# Antibody Fv design against a Cupriavidus DUF2188 domain-containing protein

Target, the DUF2188 domain-containing protein from Cupriavidus: MTTITVQIRPTEDARWTVEVDGVPQFTTYPSRDLAIAAGVQMAMANDAVLLIHGTCRKKKEPDWRH

Starting Fv, with VH and VL each numbered sequentially: VH: QVQLQESGPGLVKPSETLSLTCTVSGGSISSRIYYSGWIRQPPGKGLEWIGSILLGRTTFYNPSLKSRVTISVDTSKNQFSLKMNSMTAADTAVYYCARDDYSREYDSGRRRLKLKEYWGQGTLVTVSS VL: QSALTQPPSVSGAPGQRVAISCTGSSAKVRFDYGVHWYQQLPRTAPKLLIYGNSNRPSGVPDRFSGSQSGTSASLVITGLQPEDEADYFCQSFDDTNFAFVFGTGTKVTVL

Co-folded model of the target and the binder:
């Protein structure tokens, strides 16, 4: 069975995105909580694993949480 | 077992403010992602979402009610509350509190996001002079 | 307008199949966020029946199933039983307003 992953991660300019199997949605969100609100619903609709990234201003790569 | 219970007045006069509290008790609630929210149902009619609070901090409100609704949390008491200003007869309804808990559960070799949802029994609020 | 449209009522005999539709506009409701279904027995709180289009919580019989296509979702009850007589509501998420939206409700009558 193929596992779908929904990731909630920061973008530049202090916005947040929701990605489904690495594909970003067009919409970005002004806060992490707003992206969580949308991303949780998408994860349930896709029977997905949900990954929520923290903020890290000192790294180029995302911080994994969960 | 997790239980939710609404408390507050059953009768409110027109133009006054409704204040309801939901107390969460029983069981262990350890979810990292959760909503707490309020839904109402006029007698004999459908369900209307009033608002929710995500993670005890970010509020979302029904756009048609937003100007007169406030949801708040008291984590020390395991409670969340609804205030609704300027009540009218059209606001007569059964008011429910509810909580959605999202958790990772191991299922078929994978950690999938699962929803557990809890509802209070509901409390009738009548707006009458 | 914020409600999802459902038929006001459907009916079937015991053992039959009934289906309940839930429709919204693509501008207000994005079913990418999934559709939840609720059963409400008389004078009780709603009970989550299906979440995220097709997922059944523990304790919900497999004769209840959900599906989604475009701006439409469906709840199907097979093997209809007398205890299935209730009101049924769909719910979805509107990410423009960050709002949950309920359907207008469907009364299921078992003949």
């Amino acid at each position: 069975m193929t596992t779908i992953t929904v990731q909630i991660r920061p973008t530049e300019d202090a916005r947040w995105t929701v990605e489904v199997d690495g594909v970003p949605q067009f919409t970005t969100y002004p806060s992490r909580d707003l992206a969580i609100a949308a991303g949780v619903q998408m994860a349930m609709a896709n029977d997905a694993v949900l990954l929520i990234h923290g903020t890290c201003r000192k790294k180029k790569e995302p911080d994994w949480r969960h | 077992q997790v239980q939710l219970q609404e408390s507050g007045p059953g009768l409110v006069k027109p133009s006054e403010t409704l204040s309801l509290t939901c107390t969460v008790s029983g069981g262990s609630i350890s979810s990292r992602i959760y909503y707490s929210g309020w839904i109402r149902q006029p007698p004999g009619k459908g369900l209307e979402w009033i608002g929710s609070i995500l993670l005890g901090r970010t509020t979302f409100y029904n756009p048609s009610l937003k100007s007169r609704v406030t949801i708040s949390v008291d984590t020390s008491k395991n409670q969340f509350s609804l205030k609704m200003n300027s009540m009218t007869a059209a606001d007569t309804a059964v008011y429910y509190c509810a909580r959605d808990d999202y958790s990772r559960e191991y299922d078929s070799g994978r950690r999938r996001l699962k929803l557990k949802e809890y509802w209070g029994q509901g409390t009738l609020v009548t707006v009458s002079s | 307008q914020s409600a999802l449209t459902q038929p006001p009522s459907v009916s079937g005999a015991p053992g039959q199949r009934v289906a309940i539709s839930c429709t919204g506009s693509s501008a207000k409701v994005r079913f990418d966020y999934g559709v939840h279904w609720y059963q409400q027995l008389p004078r009780t709180a709603p009970k989550l029946l299906i979440y995220g289009n097709s997922n059944r919580p523990s304790g919900v019989p497999d004769r209840f199933s959900g599906s989604q296509s475009g701006t439409s979702a469906s709840l199907v009850i097979t093997g209809l039983q007398p205890e299935d007589e209730a009101d049924y509501f769909c719910q979805s998420f509107d990410d423009t307003n960050f709002a949950f939206v309920f359907g207008t409700g469907t009364k299921v009558t078992v003949l």

Every structure and binding outcome here was predicted by computation, and nothing was measured.

## Trial 1: VL Tyr33

With VL tyrosine 33 changed to histidine, predicted binding was greatly reduced, and the starting design remained the template. In CDR-L1, the tyrosine had rested against Ala38, Gln41 and Met42 of a target helix. The variant could not be placed reliably on the target, perhaps because the smaller, more polar ring covered that patch poorly.

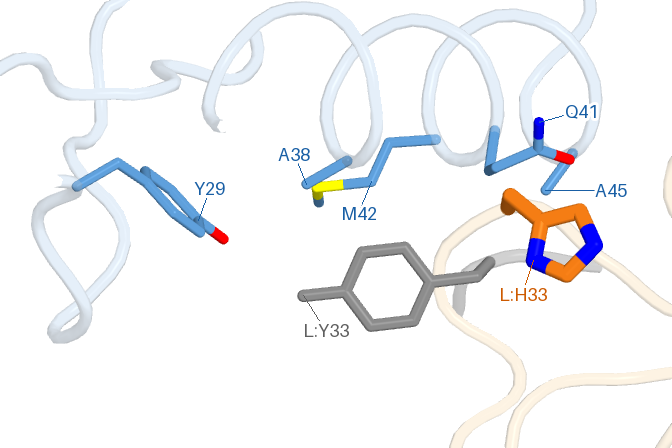
VL tyrosine 33 to histidine near target Ala38, Gln41 and Met42, with the old side chain in gray, the new one in orange and target residues in blue. Throughout, dashed lines are the polar contacts of just the one model drawn; only those that persist from model to model count as bonds in the text.

## Trial 2: VH Arg32

The predicted affinity after replacing VH arginine 32 with tyrosine trailed the template's by a wide margin. No dependable complex emerged, and the replacement was dropped. This CDR-H1 arginine had made no consistent contact with the target, so the contacts did not explain the loss.

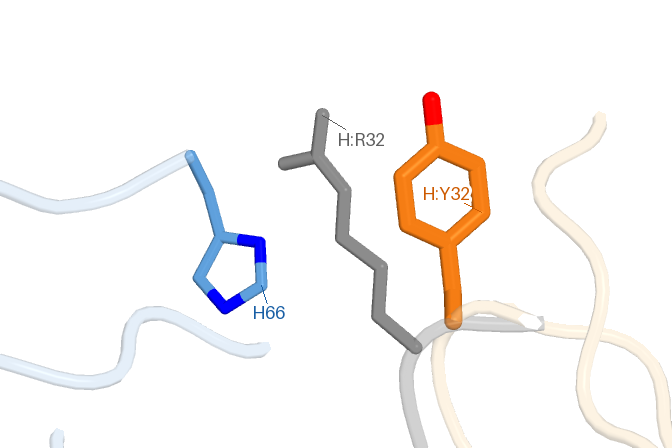
VH arginine 32 to tyrosine, shown with target His66.

## Trial 3: VH Arg112 and VL Phe93

With VH arginine 112 changed to lysine and VL phenylalanine 93 to threonine, the Fv was predicted to bind far less avidly. Arg112 in CDR-H3 had formed a salt bridge with target Asp47, while Phe93 in CDR-L3 had covered target Ala37, Ala38 and Gln41. Lysine preserved the charge, but threonine gave up the aromatic surface. The discarded variant had no settled binding mode, and either replacement could have been responsible.

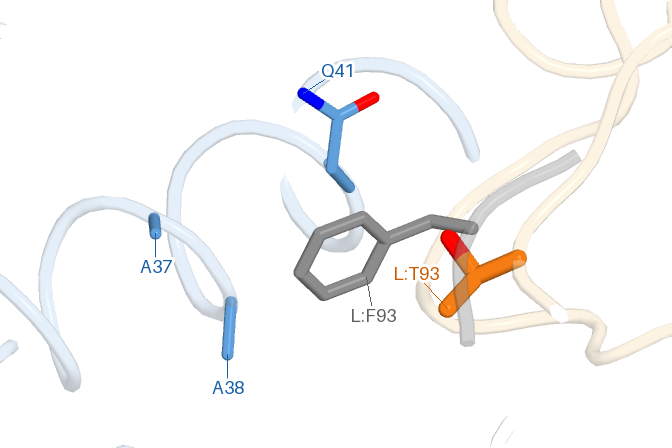
VL phenylalanine 93 to threonine beside target Ala37, Ala38 and Gln41.

## Trial 4: VH Arg112

There was reason to expect that VH arginine 112 to aspartate made binding much weaker. The replacement put a negative charge where the salt bridge to the target's loop residue Asp47 had been. Lost attraction and new repulsion plausibly explained why no convincing complex formed. The template was retained.

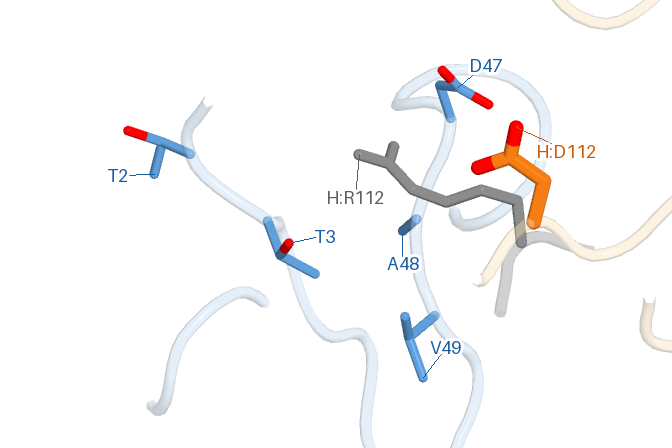
VH arginine 112 to aspartate near target Thr3, Asp47 and Ala48.

## Trial 5: VH Arg32 and VL Phe100

With VH arginine 32 to proline and VL phenylalanine 100 to valine applied, modelled binding fell sharply. Valine offered less reach than the CDR-L3 ring that had leaned on target Gln41, and proline may have distorted CDR-H1. The variant's position was uncertain, and the pair was set aside with their effects unresolved.

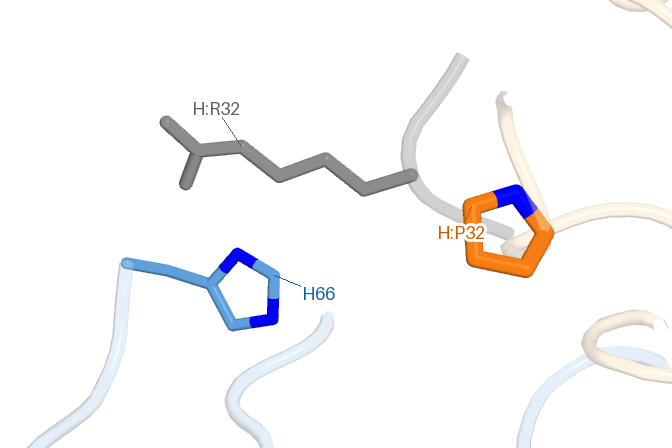
VH arginine 32 to proline, shown with target His66.

## Trial 6: VH Ile33 and VL Asn55

Changing VH isoleucine 33 to leucine and VL asparagine 55 to glutamine gave a predicted affinity about equal to the template's. Leucine in CDR-H1 still met target Val40 but exchanged Ile52 for Trp64. Glutamine in CDR-L2 preserved the hydrogen bond to the backbone of target Met44. Elsewhere, VH Tyr35 gained a hydrogen bond to the Ala37 backbone, and VL Phe93 lost contact with Ala38. Both replacements conserved side-chain chemistry, which probably explained the tie, and neither was carried forward.

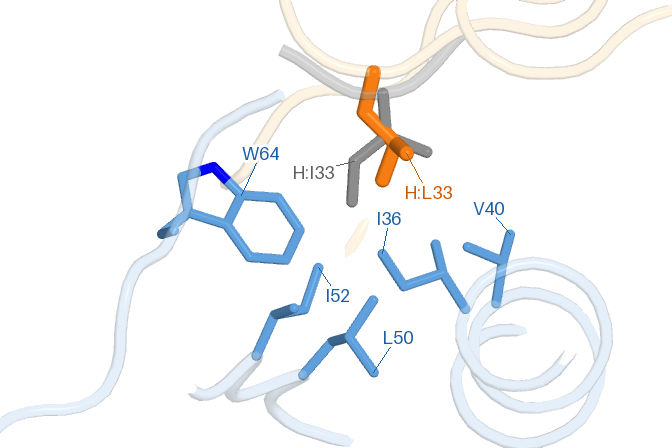
VH isoleucine 33 to leucine among target Val40, Ile52 and Trp64.

## Trial 7: VH Thr58 and VL Phe93

With VH threonine 58 changed to asparagine and VL phenylalanine 93 to valine, the Fv was expected to bind much less avidly. Thr58 in CDR-H2 had sat against target Asp33 and hydrogen-bonded to it. Asparagine altered that geometry, while valine removed the ring lying over target Ala37, Ala38 and Gln41. No reliable complex showed which mattered more, and both were dropped.

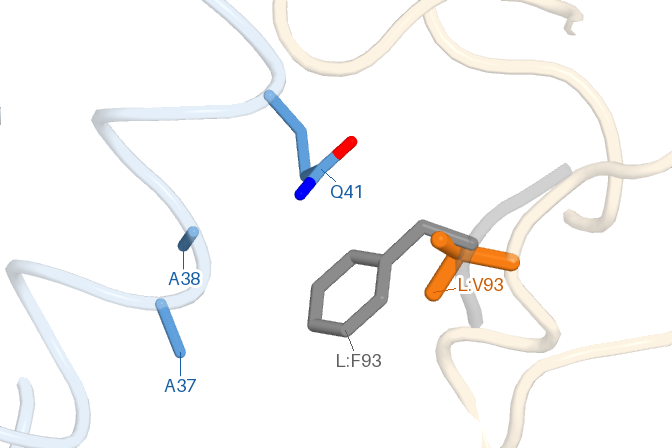
VL phenylalanine 93 to valine beside target Ala37, Ala38 and Gln41.

## Trial 8: VL Asn53

Replacing VL asparagine 53 with glutamate could be expected to make binding far weaker. This CDR-L2 asparagine had only grazed target Ala45, and that contact did little to explain why the variant had no well-defined placement. An added negative charge near target Asp47 was one possible cause. The template stood.

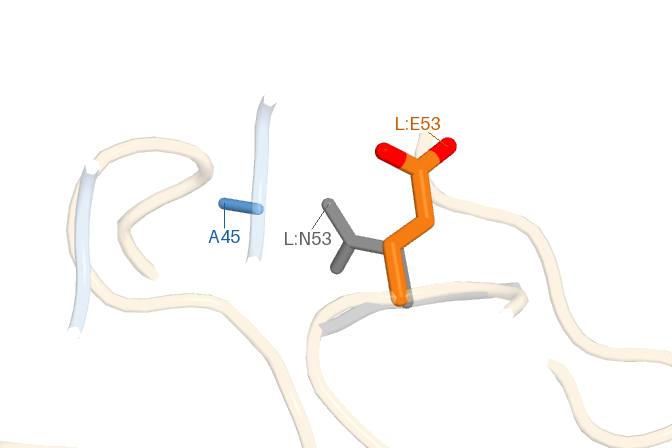
VL asparagine 53 to glutamate near target Ala45.

## Trial 9: VL Asn55

With VL asparagine 55 changed to arginine, predicted binding was enhanced, and the variant became the template. The hydrogen bond to the target's Met44 backbone gave way to a salt bridge with Asp47. Since glutamine had brought no gain in its paired trial, arginine's charge and reach were the likely advantage. VH Tyr35 also gained hydrogen bonds to target Gln41 and the Ala37 backbone, and VH Leu54 reached Ala37, although VH Phe60 lost Leu34.

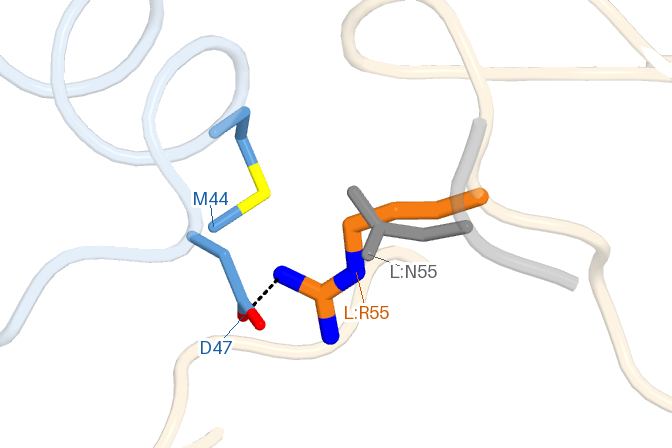
VL asparagine 55 to arginine with target Met44 and Asp47.

## Trial 10: VH Leu54

The computed affinity with VH leucine 54 changed to phenylalanine fell far short of the template's. The CDR-H2 leucine had nestled against target Asp33, Ile36 and Ala37. The discarded variant found no dependable fit, suggesting that this site needed a particular shape as well as hydrophobicity.

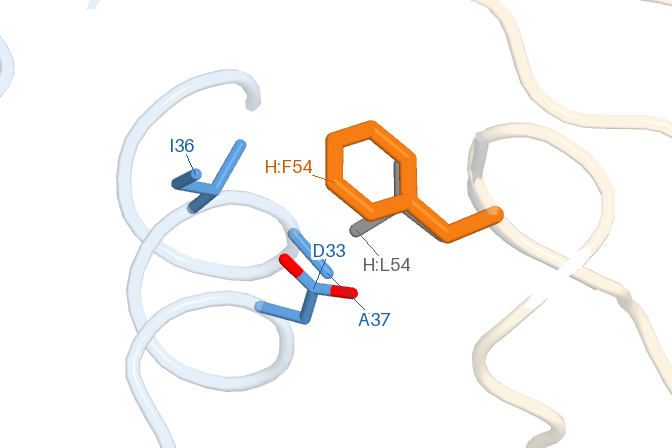
VH leucine 54 to phenylalanine beside target Asp33, Ile36 and Ala37.

## Trial 11: VH Arg57

With VH arginine 57 changed to lysine, the Fv was predicted to bind less avidly. The CDR-H2 arginine had formed a salt bridge with target Asp33, which lysine only brushed. Hydrogen bonds from VL Tyr33 to target Tyr29 and from VL Asp95 to target Thr27 also disappeared. Charge alone seemed insufficient without arginine's longer, broader side chain, so arginine stayed.

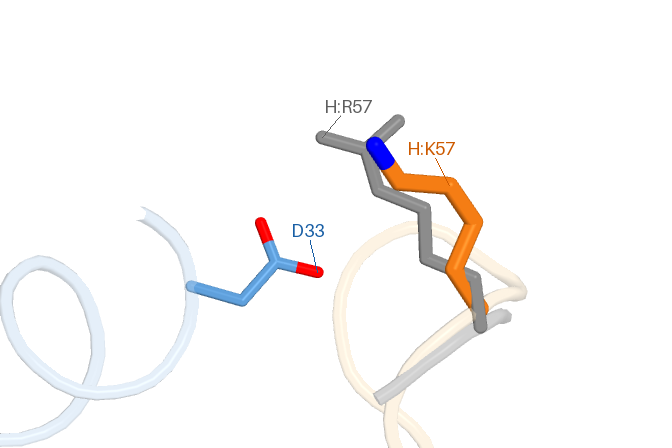
VH arginine 57 to lysine near target Asp33.

## Trial 12: VH Leu54 and Leu113

There was reason to expect that VH leucine 54 to glycine, together with VH leucine 113 to tyrosine, made binding much weaker. Glycine removed the side chain facing target Asp33, Ile36 and Ala37. Tyrosine added bulk and a hydroxyl where CDR-H3 had met target Met44 and Leu50. Either could have spoiled the hydrophobic fit. The complex was left undefined, and neither was kept.

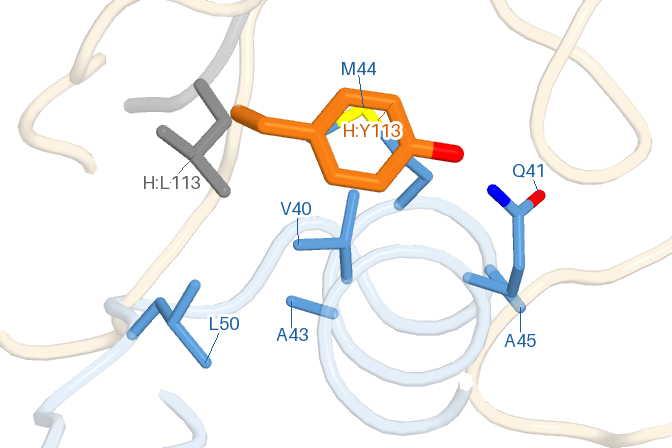
VH leucine 113 to tyrosine near target Val40, Met44 and Leu50.

## Trial 13: VH Arg32 and Arg57

With VH arginine 32 to tryptophan and VH arginine 57 to threonine applied, modelled binding was greatly reduced. Threonine could not reproduce the salt bridge to target Asp33, though its share of the loss was unknown. As with the earlier replacements of Arg32, no trustworthy complex emerged, hinting at an indirect role for that arginine. The template was unchanged.

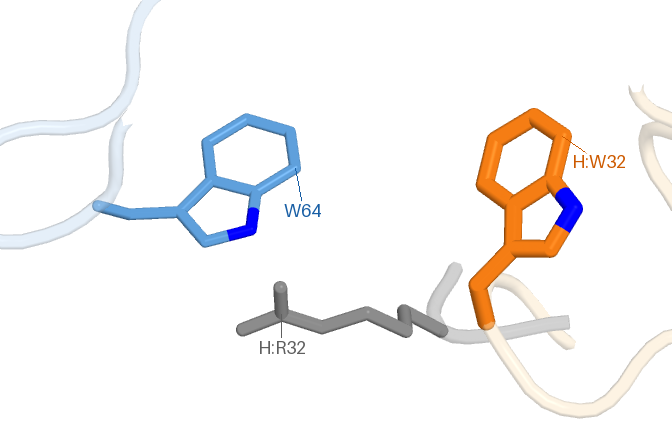
VH arginine 32 to tryptophan, shown with target Trp64.

## Trial 14: VH Tyr35 and VL Asp32

The predicted affinity conferred by VH tyrosine 35 to phenylalanine and VL aspartate 32 to glycine exceeded the template's, and both were carried forward. Without its hydroxyl, the CDR-H1 ring gave up hydrogen bonds to target Gln41 and the Ala37 backbone, but stayed on Ala37 and added Val40. Glycine in CDR-L1, like aspartate, only skimmed target Met42, Ala45 and Asn46. VL Asn53 lost a hydrogen bond to the Ala45 backbone. Better nonpolar packing or removal of a negative charge could have helped, but neither replacement was tested alone.

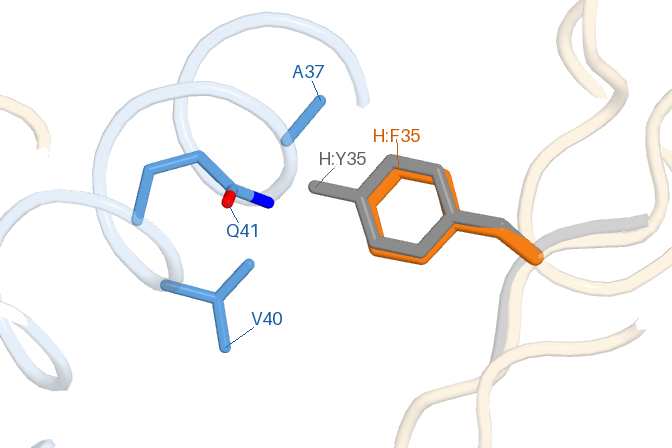
VH tyrosine 35 to phenylalanine beside target Ala37, Val40 and Gln41.

## Trial 15: VL Phe93

With VL phenylalanine 93 changed to glutamate, the Fv was expected to bind far less avidly. A charged group replaced the ring resting on target Ala38 and Gln41, and no credible placement remained. Together with the paired threonine and valine trials, this suggested a need for a large nonpolar surface here. Phenylalanine was retained.

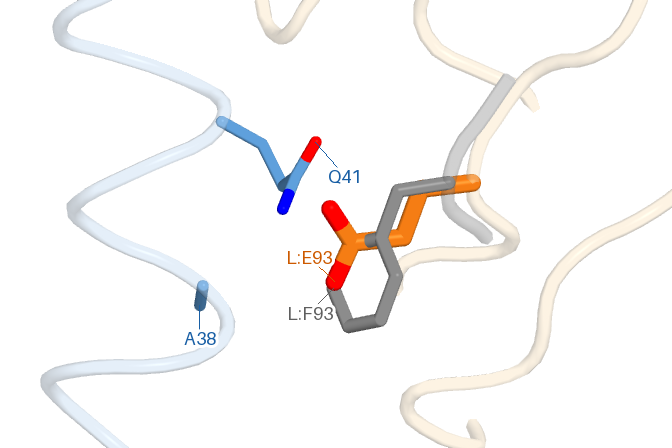
VL phenylalanine 93 to glutamate beside target Ala38 and Gln41.

## Trial 16: VH Arg57 and VL Phe100

Changing VH arginine 57 to glycine and VL phenylalanine 100 to tryptophan could be expected to make binding weaker. Glycine relieved a close approach to the like-charged target Arg32 but forfeited the Asp33 salt bridge. Tryptophan still lay against target Gln41.

Nearby, VH Phe35 gained target Ile36, VH Leu54 shifted from Ile36 to Leu34, and the VH Gly56 backbone hydrogen-bonded to Asp33. VH Phe60 lost Ala37, and VL Phe93 lost Gln41. The missing salt bridge echoed the lysine result, although tryptophan may have contributed. Neither replacement was adopted.

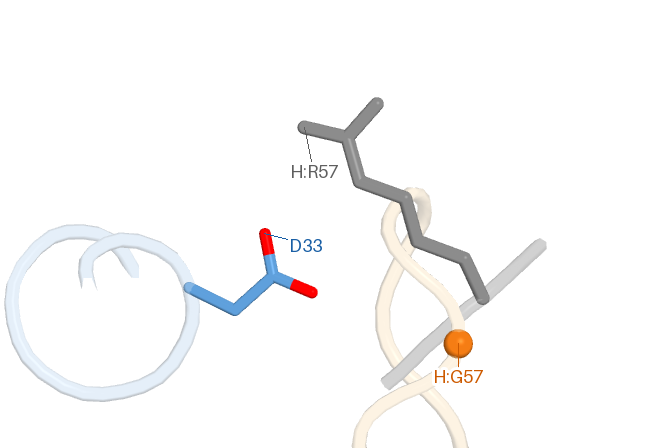
VH arginine 57 to glycine near target Asp33.

## Trial 17: VL Gly52

With VL glycine 52 changed to proline, predicted binding was roughly maintained. The CDR-L2 glycine had made only glancing contact with target Met44 and Ala45. Proline settled against Met44, but VL Tyr33 lost its hydrogen bond to target Tyr29. These effects may have cancelled, and the template kept glycine.

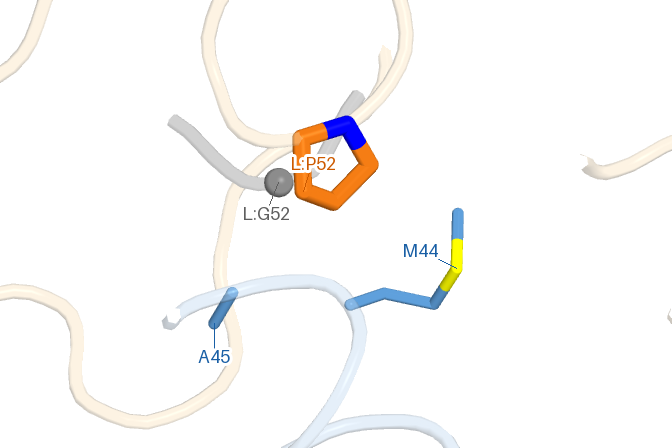
VL glycine 52 to proline beside target Met44 and Ala45.

## Trial 18: VH Tyr102

The computed affinity with VH tyrosine 102 changed to valine about equalled the template's. In CDR-H3, valine kept the contact with target Val40 but lost Met44 and the hydrogen bond to Gln41. VH Leu115 took up contact with Met44 and VL Asn53 regained its hydrogen bond to the Ala45 backbone, while VH Phe35 lost Val40. Neighbors apparently compensated for the smaller side chain, and the template was retained.

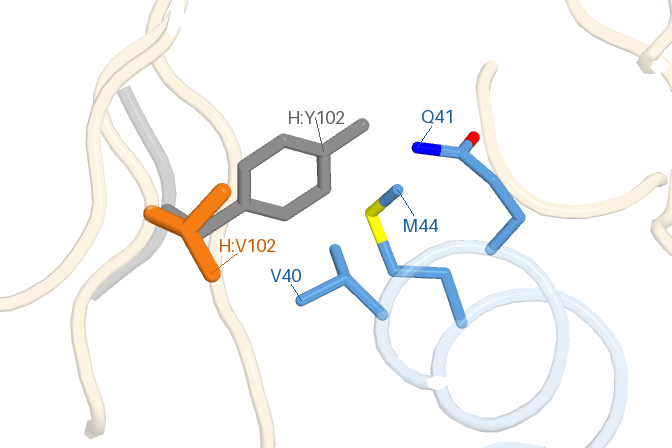
VH tyrosine 102 to valine among target Val40, Gln41 and Met44.

## The final design

The best design came from trial 14 and carried VL asparagine 55 to arginine, VH tyrosine 35 to phenylalanine and VL aspartate 32 to glycine. Its interface was modelled with confidence, and it was predicted to bind far better than the starting Fv.

Final sequence: VH: QVQLQESGPGLVKPSETLSLTCTVSGGSISSRIYFSGWIRQPPGKGLEWIGSILLGRTTFYNPSLKSRVTISVDTSKNQFSLKMNSMTAADTAVYYCARDDYSREYDSGRRRLKLKEYWGQGTLVTVSS VL: QSALTQPPSVSGAPGQRVAISCTGSSAKVRFGYGVHWYQQLPRTAPKLLIYGNSRRPSGVPDRFSGSQSGTSASLVITGLQPEDEADYFCQSFDDTNFAFVFGTGTKVTVL

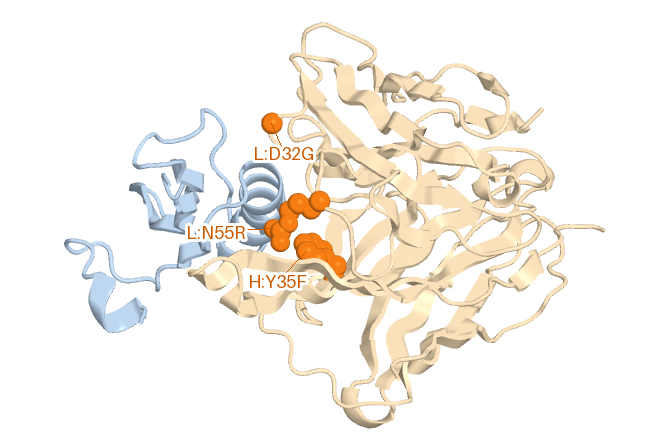
The whole final complex, with the target in pale blue, the Fv in pale orange and the side chains that differ from the start as orange spheres.

## What the predictions favored

The predictions favored nonpolar coverage of the target helix between Asp33 and Met44. VH Leu54 and Phe35, with VL Tyr33 and Phe93, covered Ile36, Ala37, Ala38, Val40, Gln41 and Met42, while VH Leu113 spanned Met44 and the strand residue Leu50. The results supported leucine at VH 54 and large aromatic rings at VL 33 and 93. VH Phe60 and VL Tyr51, Phe98 and Phe100 added further packing, but none was varied alone.

At the acidic ends of this surface, the predictions favored arginine. VH Arg57 paired with target Asp33, and VH Arg110, VH Arg112 and VL Arg55 gathered around target Asp47.

The changes to avoid were acidic residues at VH 112, VL 53 or VL 93, histidine at VL 33, phenylalanine at VH 54, and even lysine at VH 57. VH Arg32 was best left alone despite having no steady contact. VH 102 and VL 52, and as a pair VH 33 and VL 55, tolerated the valine, proline, leucine and glutamine tried there, respectively, without a predicted gain.